# Nanobody swaps against a transposase IS200-like domain-containing protein

Target sequence: MSIRTVNFVPNEFYHIYNRGNNKNLIFHDNSDYHRLLKLLYTANSMKNLVIRDFSKTIYQLERGERLVSIGAYCFMPNHFHLLLTPTKNGNITKFMHKLCTSYSMYYNNKYMRTGKLFEDKFKSEHADSDRYLKYLFSYIHLNPLKIIDKDWKNKNIKKLGVDFLSNYKFSSYIDYLGKDRDDKIILNRVDFPNYFPTEHSFKTEIIDWLQPA

Starting nanobody, numbered sequentially along the chain: QVQLVESGGGLVQAGGSLRLSCAASRYIFNTIAMAWFRRAPGKEREFVAAIIRGADLAYYADSVKGRFTISRDHAKNTVSLQMNSLRPEDTAVYYCAISAAEFVITSSEEYNYWGQGTRVTVSA

None of these binders was made or tested; all structures and binding effects are computed predictions.

## Ala55→Val

Against the target, the Ala55→Val mutant was predicted to perform far better than the starting nanobody. In CDR2, Ala55 had touched only target Phe170, whereas valine also reached Tyr33 and Tyr168. Its extra methyl groups probably filled space among these aromatic rings and buried more nonpolar surface. This mutant became the parent sequence.

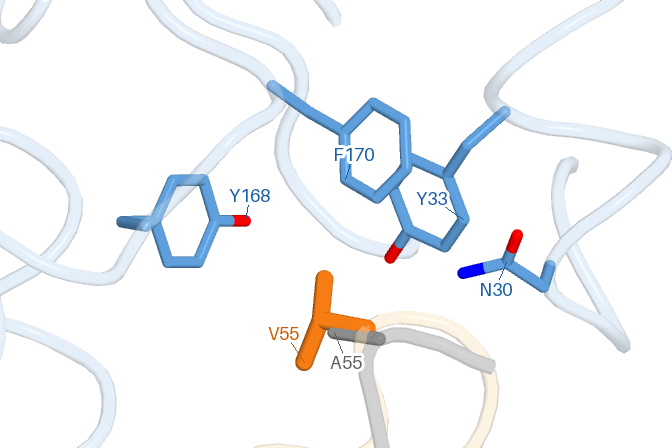
Ala55→Val with target Asn30, Tyr33, Tyr168 and Phe170, showing the old side chain in gray, the new one in orange and target residues in blue. Only one of the repeated predictions is pictured each time, with dashes for its possible hydrogen bonds; only those that persist from model to model count as bonds in the text.

## Phe103→Met and Thr106→Asp

Pairing Phe103→Met with Thr106→Asp in CDR3 was likely a large setback. Phe103 had rested against target Met76, Pro77, Asn78 and His79; methionine instead made a backbone hydrogen bond with target Lys150. Aspartate lost threonine's hydrogen bond to the backbone of target Ile148, and the salt bridge from framework Lys65 to target Asp163 also disappeared. A charge beside nonpolar Ile148 may have been costly, but the swaps were not tried separately. Neither was kept.

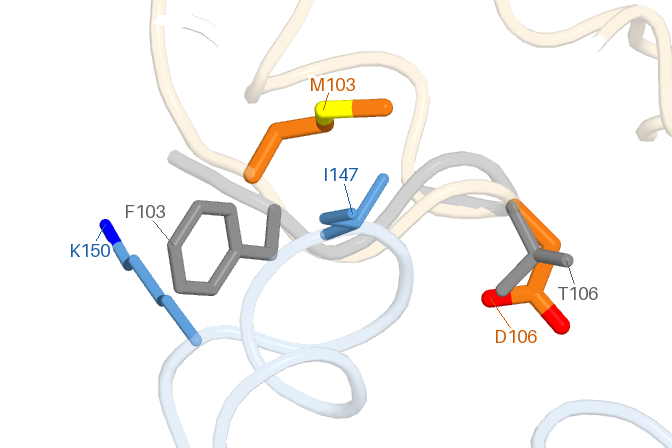
Phe103→Met and Thr106→Asp with target Ile147 and Lys150, the old binder overlaid on the new pose.

## Val55→Ile and Phe103→Pro

All told, the mutant with Val55→Ile and Phe103→Pro was predicted to bind about as strongly as the parent sequence, which stayed in place. Isoleucine met the same aromatic residues as valine. Proline gave up phenylalanine's packing and only grazed target Pro77, Lys146 and Ile147. The ring at binder position 103 may therefore have been dispensable, unless a gain at 55 masked its loss.

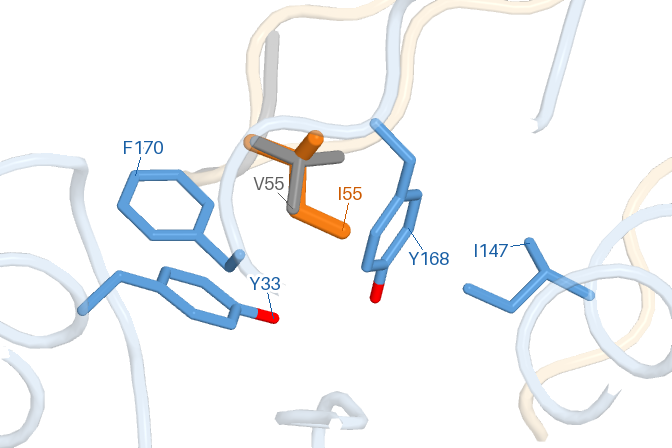
Val55→Ile with target Tyr33, Ile147, Tyr168 and Phe170.

## Ile105→Leu and Thr106→Ser

The mutant carrying Ile105→Leu and Thr106→Ser was predicted to perform far worse than the parent sequence and was dropped. In CDR3, Ile105 had lain against target Ile147 and Ile148, sharing a backbone hydrogen bond with Ile147. Leucine scarcely reached either, and serine lost the hydrogen bond to Ile148. Both original residues branch at the beta carbon, which favors an extended backbone, so replacing them may have loosened this stretch of the loop.

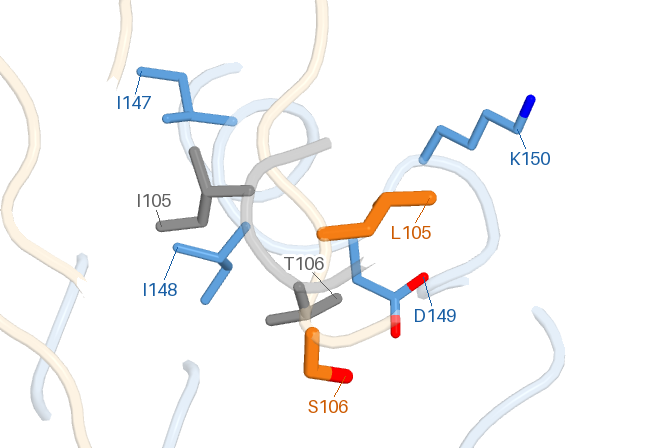
Ile105→Leu and Thr106→Ser with target Ile147, Ile148, Asp149 and Lys150.

## Arg53→Lys

Arg53→Lys was likely a wash. This CDR2 arginine had only brushed target His28 and Tyr33, while lysine settled against His28. Exchanging one long, positive side chain for another apparently mattered little at so light a contact, and the parent sequence kept arginine.

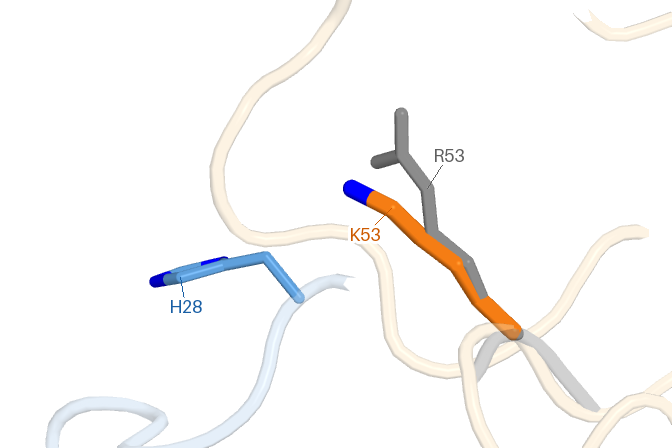
Arg53→Lys with target His28.

## Phe29→Asn and Thr106→Met

Overall, the mutant with Phe29→Asn and Thr106→Met was expected to bind far more weakly than the parent sequence. In CDR1, Phe29 had packed against target His28 and Tyr111, its backbone hydrogen-bonded to His28; the smaller, polar asparagine only skimmed target Leu25 and His28. Methionine reached target Leu160 but lost the bond to Ile148, and binder Ile105 shifted its backbone bond from target Ile147 to Ile148. Lost aromatic packing, a displaced CDR3 or both could have been responsible. Neither swap was retained.

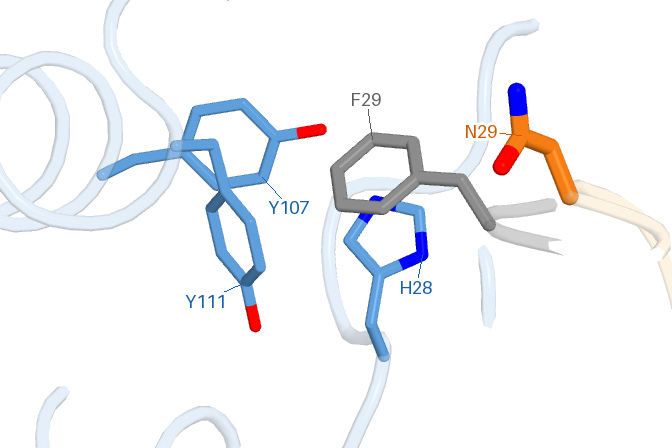
Phe29→Asn with target His28, Tyr107 and Tyr111.

## Phe29→Ser and Gly54→Arg

Against the target, the mutant with Phe29→Ser and Gly54→Arg performed far worse in the predictions than the parent sequence and was set aside. It could not be placed reliably on the target, so its contacts were unknown. Serine removed the ring that had met target His28 and Tyr111. In CDR2, the backbone of Gly54 had hydrogen-bonded to target Asn30, a close approach that may have left little room for arginine.

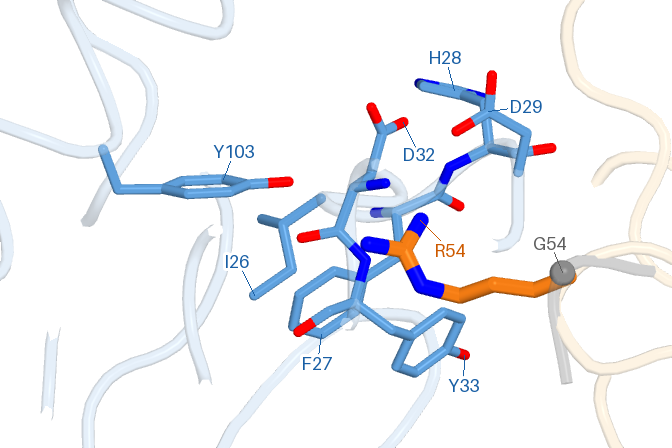
Gly54→Arg, with the mutant overlaid on the earlier design's pose, beside target Ile26, Phe27, His28, Asp29, Asp32, Tyr33 and Tyr103.

## Ile32→Leu and Ser99→Asn

Combining Ile32→Leu with Ser99→Asn was likely an improvement. In CDR1, Ile32 had leaned on target Leu25, whereas leucine lay against target Pro77. Binder Val104 also gained contact with target Ile148. Position 99 in CDR3 had no lasting target contact before or after. Leucine's shape may have suited the surface better, though asparagine could have acted indirectly through the loop. Both swaps entered the parent sequence.

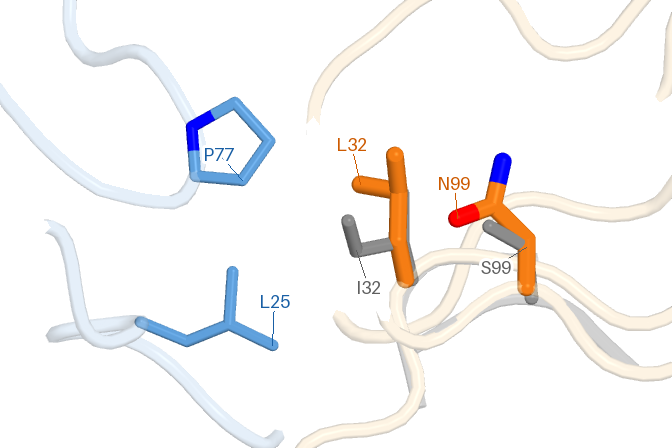
Ile32→Leu and Ser99→Asn with target Leu25 and Pro77.

## Glu102→Asn and Val104→Gly

All told, the mutant with Glu102→Asn and Val104→Gly was predicted to bind more strongly than the parent sequence. In CDR3, Val104 had packed against target Ile148, Asp149 and Lys150; glycine instead formed backbone hydrogen bonds with target Lys146 and Ile147. Binder Ile105 and Thr106 gained backbone bonds to target Ile148, and binder Phe103 reached target Lys150. Removing the branched valine plausibly let the two backbones pair more closely. Neither residue at 102 held a target contact, but an effect from removing that charge could not be excluded. Both swaps were carried forward.

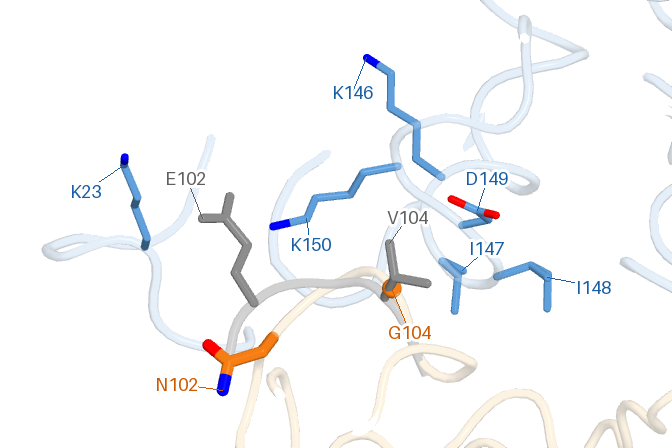
Val104→Gly and Glu102→Asn with target Lys23 and Lys146 through Lys150.

## Thr106→Val

The Thr106→Val mutant was predicted to perform on par with the parent sequence, so threonine stayed. Valine lost the hydroxyl's hydrogen bond to target Ile148 but kept the backbone bond and packed against Ile148 and Asp149. Unlike aspartate, serine and methionine, it shares threonine's branched shape. Shape may thus have mattered more than the hydroxyl, although those earlier swaps came in pairs and on a different parent sequence.

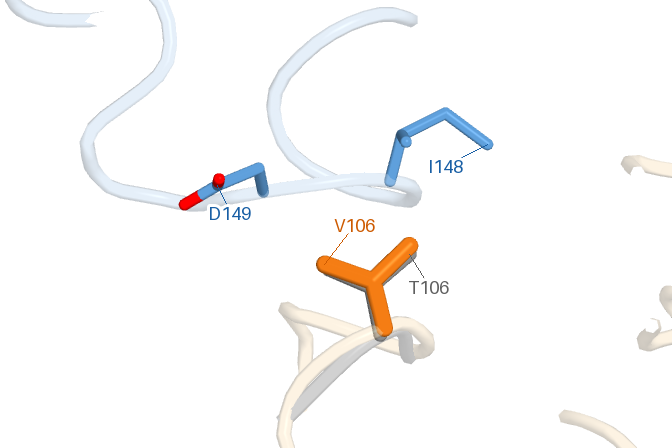
Thr106→Val with target Ile148 and Asp149.

## Gly104→Ser and Glu110→Ser

Gly104→Ser together with Glu110→Ser likely made little difference. Ser104 preserved the backbone bonds to target Lys146 and Ile147 and added a hydrogen bond to the backbone of Lys150, suggesting room for a small side chain. Further along CDR3, Ser110 lost glutamate's salt bridge to that lysine. Either the bridge contributed little or the two changes offset each other. The parent sequence was unchanged.

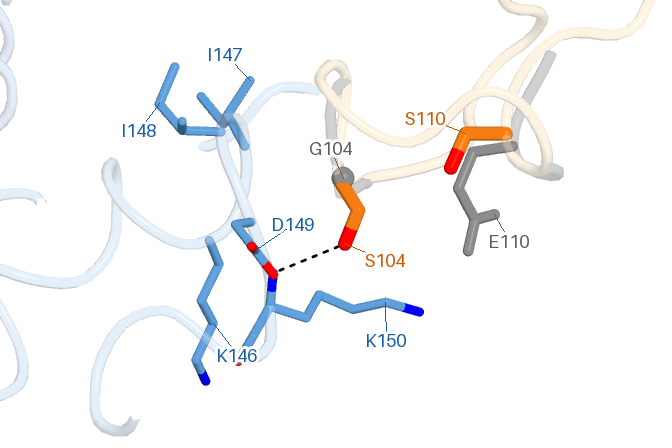
Gly104→Ser and Glu110→Ser with target Lys146 through Lys150.

## Arg53→Gln and Ile105→Val

On balance, the mutant with Arg53→Gln and Ile105→Val was expected to bind much like the parent sequence and was not adopted. Glutamine hydrogen-bonded to the backbone of target His28, a residue arginine had only grazed. Valine retained isoleucine's packing and backbone bonds with target Ile147 and Ile148, consistent with a preference for beta branching at binder position 105.

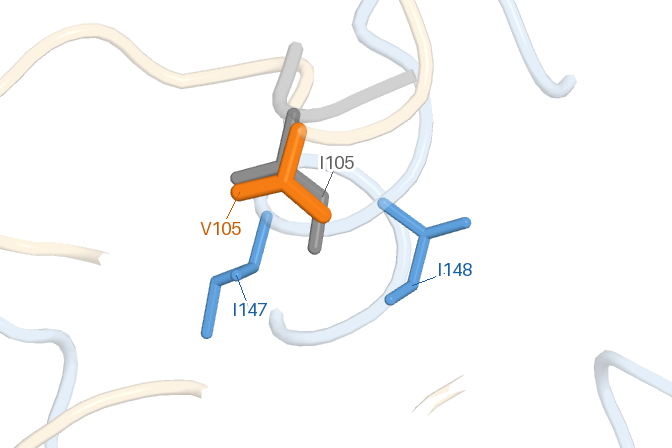
Ile105→Val with target Ile147 and Ile148.

## Asn30→Tyr and Tyr59→Phe

Against the target, the mutant with Asn30→Tyr and Tyr59→Phe was predicted to perform about as well as the parent sequence. The binder's Asn30, in CDR1, had touched target Leu25, and tyrosine extended that contact to Asn24 and His28. In CDR2, Phe59 met target Ile148 and Leu160 just as Tyr59 had, suggesting that these nonpolar partners mainly needed the ring. Neither swap was taken forward.

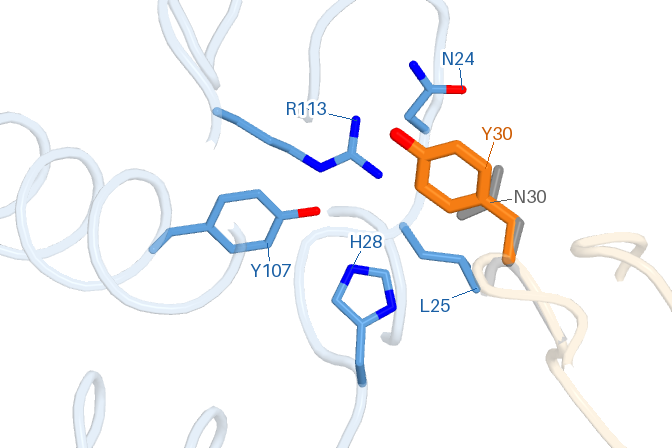
Binder Asn30→Tyr with target Asn24, Leu25, His28, Tyr107 and Arg113.

## Gly54→His and Ala101→Tyr

Gly54→His with Ala101→Tyr was likely a major setback, and the pair was discarded. Histidine kept the backbone-to-backbone bond with target Asn30, hydrogen-bonded to target Tyr33 and pressed against Phe27, His28, Asp29, Tyr33 and Pro77. In CDR3, Tyr101 touched target Leu25 as alanine had. The added contacts did not explain the decline. Crowding at binder position 54 would fit both this result and the arginine mutant, but the bulk of Tyr101 could also have contributed.

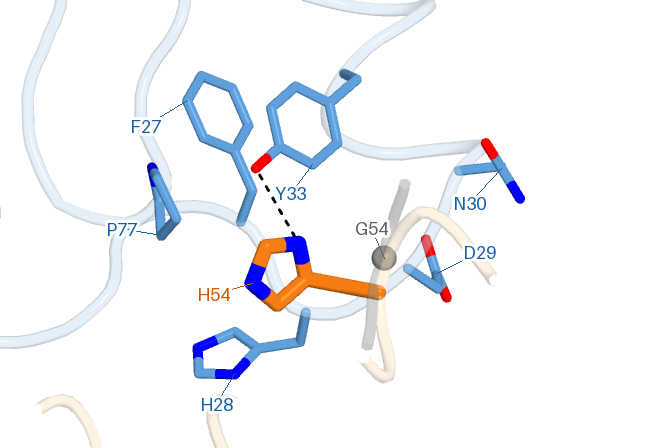
Gly54→His with target Phe27, His28, Asp29, Asn30, Tyr33 and Pro77.

## Asn30→Tyr

All told, the mutant with binder Asn30→Tyr alone was predicted to bind about as tightly as the parent sequence, which kept asparagine. Tyrosine again added target Asn24 and His28 to the Leu25 contact without evident benefit. This implied that Tyr59→Phe had also been close to neutral.

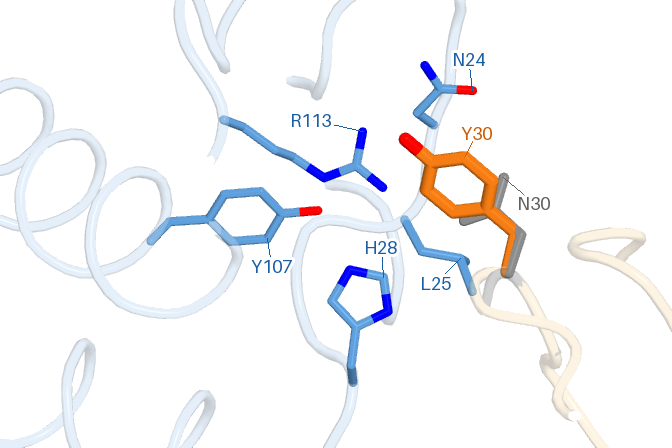
Binder Asn30→Tyr beside target Asn24, Leu25, His28, Tyr107 and Arg113.

## Ala55→Val, Ile32→Leu, Ser99→Asn, Glu102→Asn and Val104→Gly combined

The best design carried these five swaps. It was predicted to perform far better than the starting nanobody, and its interface was modelled with confidence.

Final sequence: QVQLVESGGGLVQAGGSLRLSCAASRYIFNTLAMAWFRRAPGKEREFVAAIIRGVDLAYYADSVKGRFTISRDHAKNTVSLQMNSLRPEDTAVYYCAINAANFGITSSEEYNYWGQGTRVTVSA

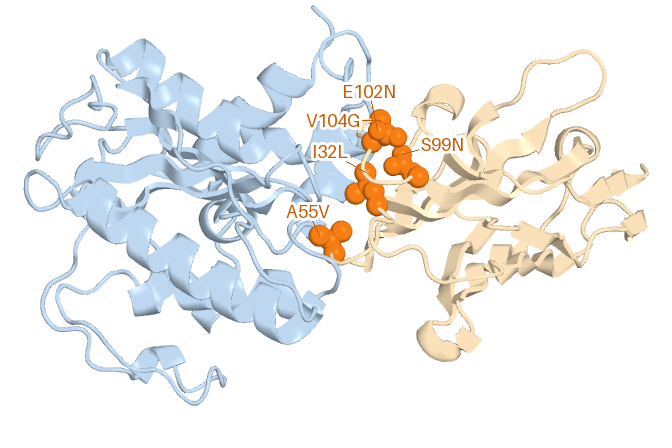
The whole final complex, with the target in pale blue, the binder in pale orange and side chains that differ from the start as orange spheres.

The predictions favored a binder that combined nonpolar packing with close backbone pairing. The clearest preference was for a branched hydrophobic residue at binder position 55, valine or probably isoleucine, against target Tyr33, Tyr168 and Phe170. Along target Lys146 to Ile148, the favored CDR3 had glycine or serine at 104, isoleucine or valine at 105, and threonine or valine at 106. The best design also placed Phe29 against target His28 and Tyr111, Leu32 against target Pro77, Gly54 beside target Asn30, and an aromatic ring at 59 against target Ile148 and Leu160. Binder Ile52, Leu57 and Lys65 made further contacts but were never varied.

Binder positions 30, 53, 103 and 110 each accepted a swap with little predicted change, and extra contacts alone did not guarantee a gain. The predictions argued against bulk at 54, small polar residues at 29 and loss of beta branching at 105 or 106, though each of these cautions came from paired swaps.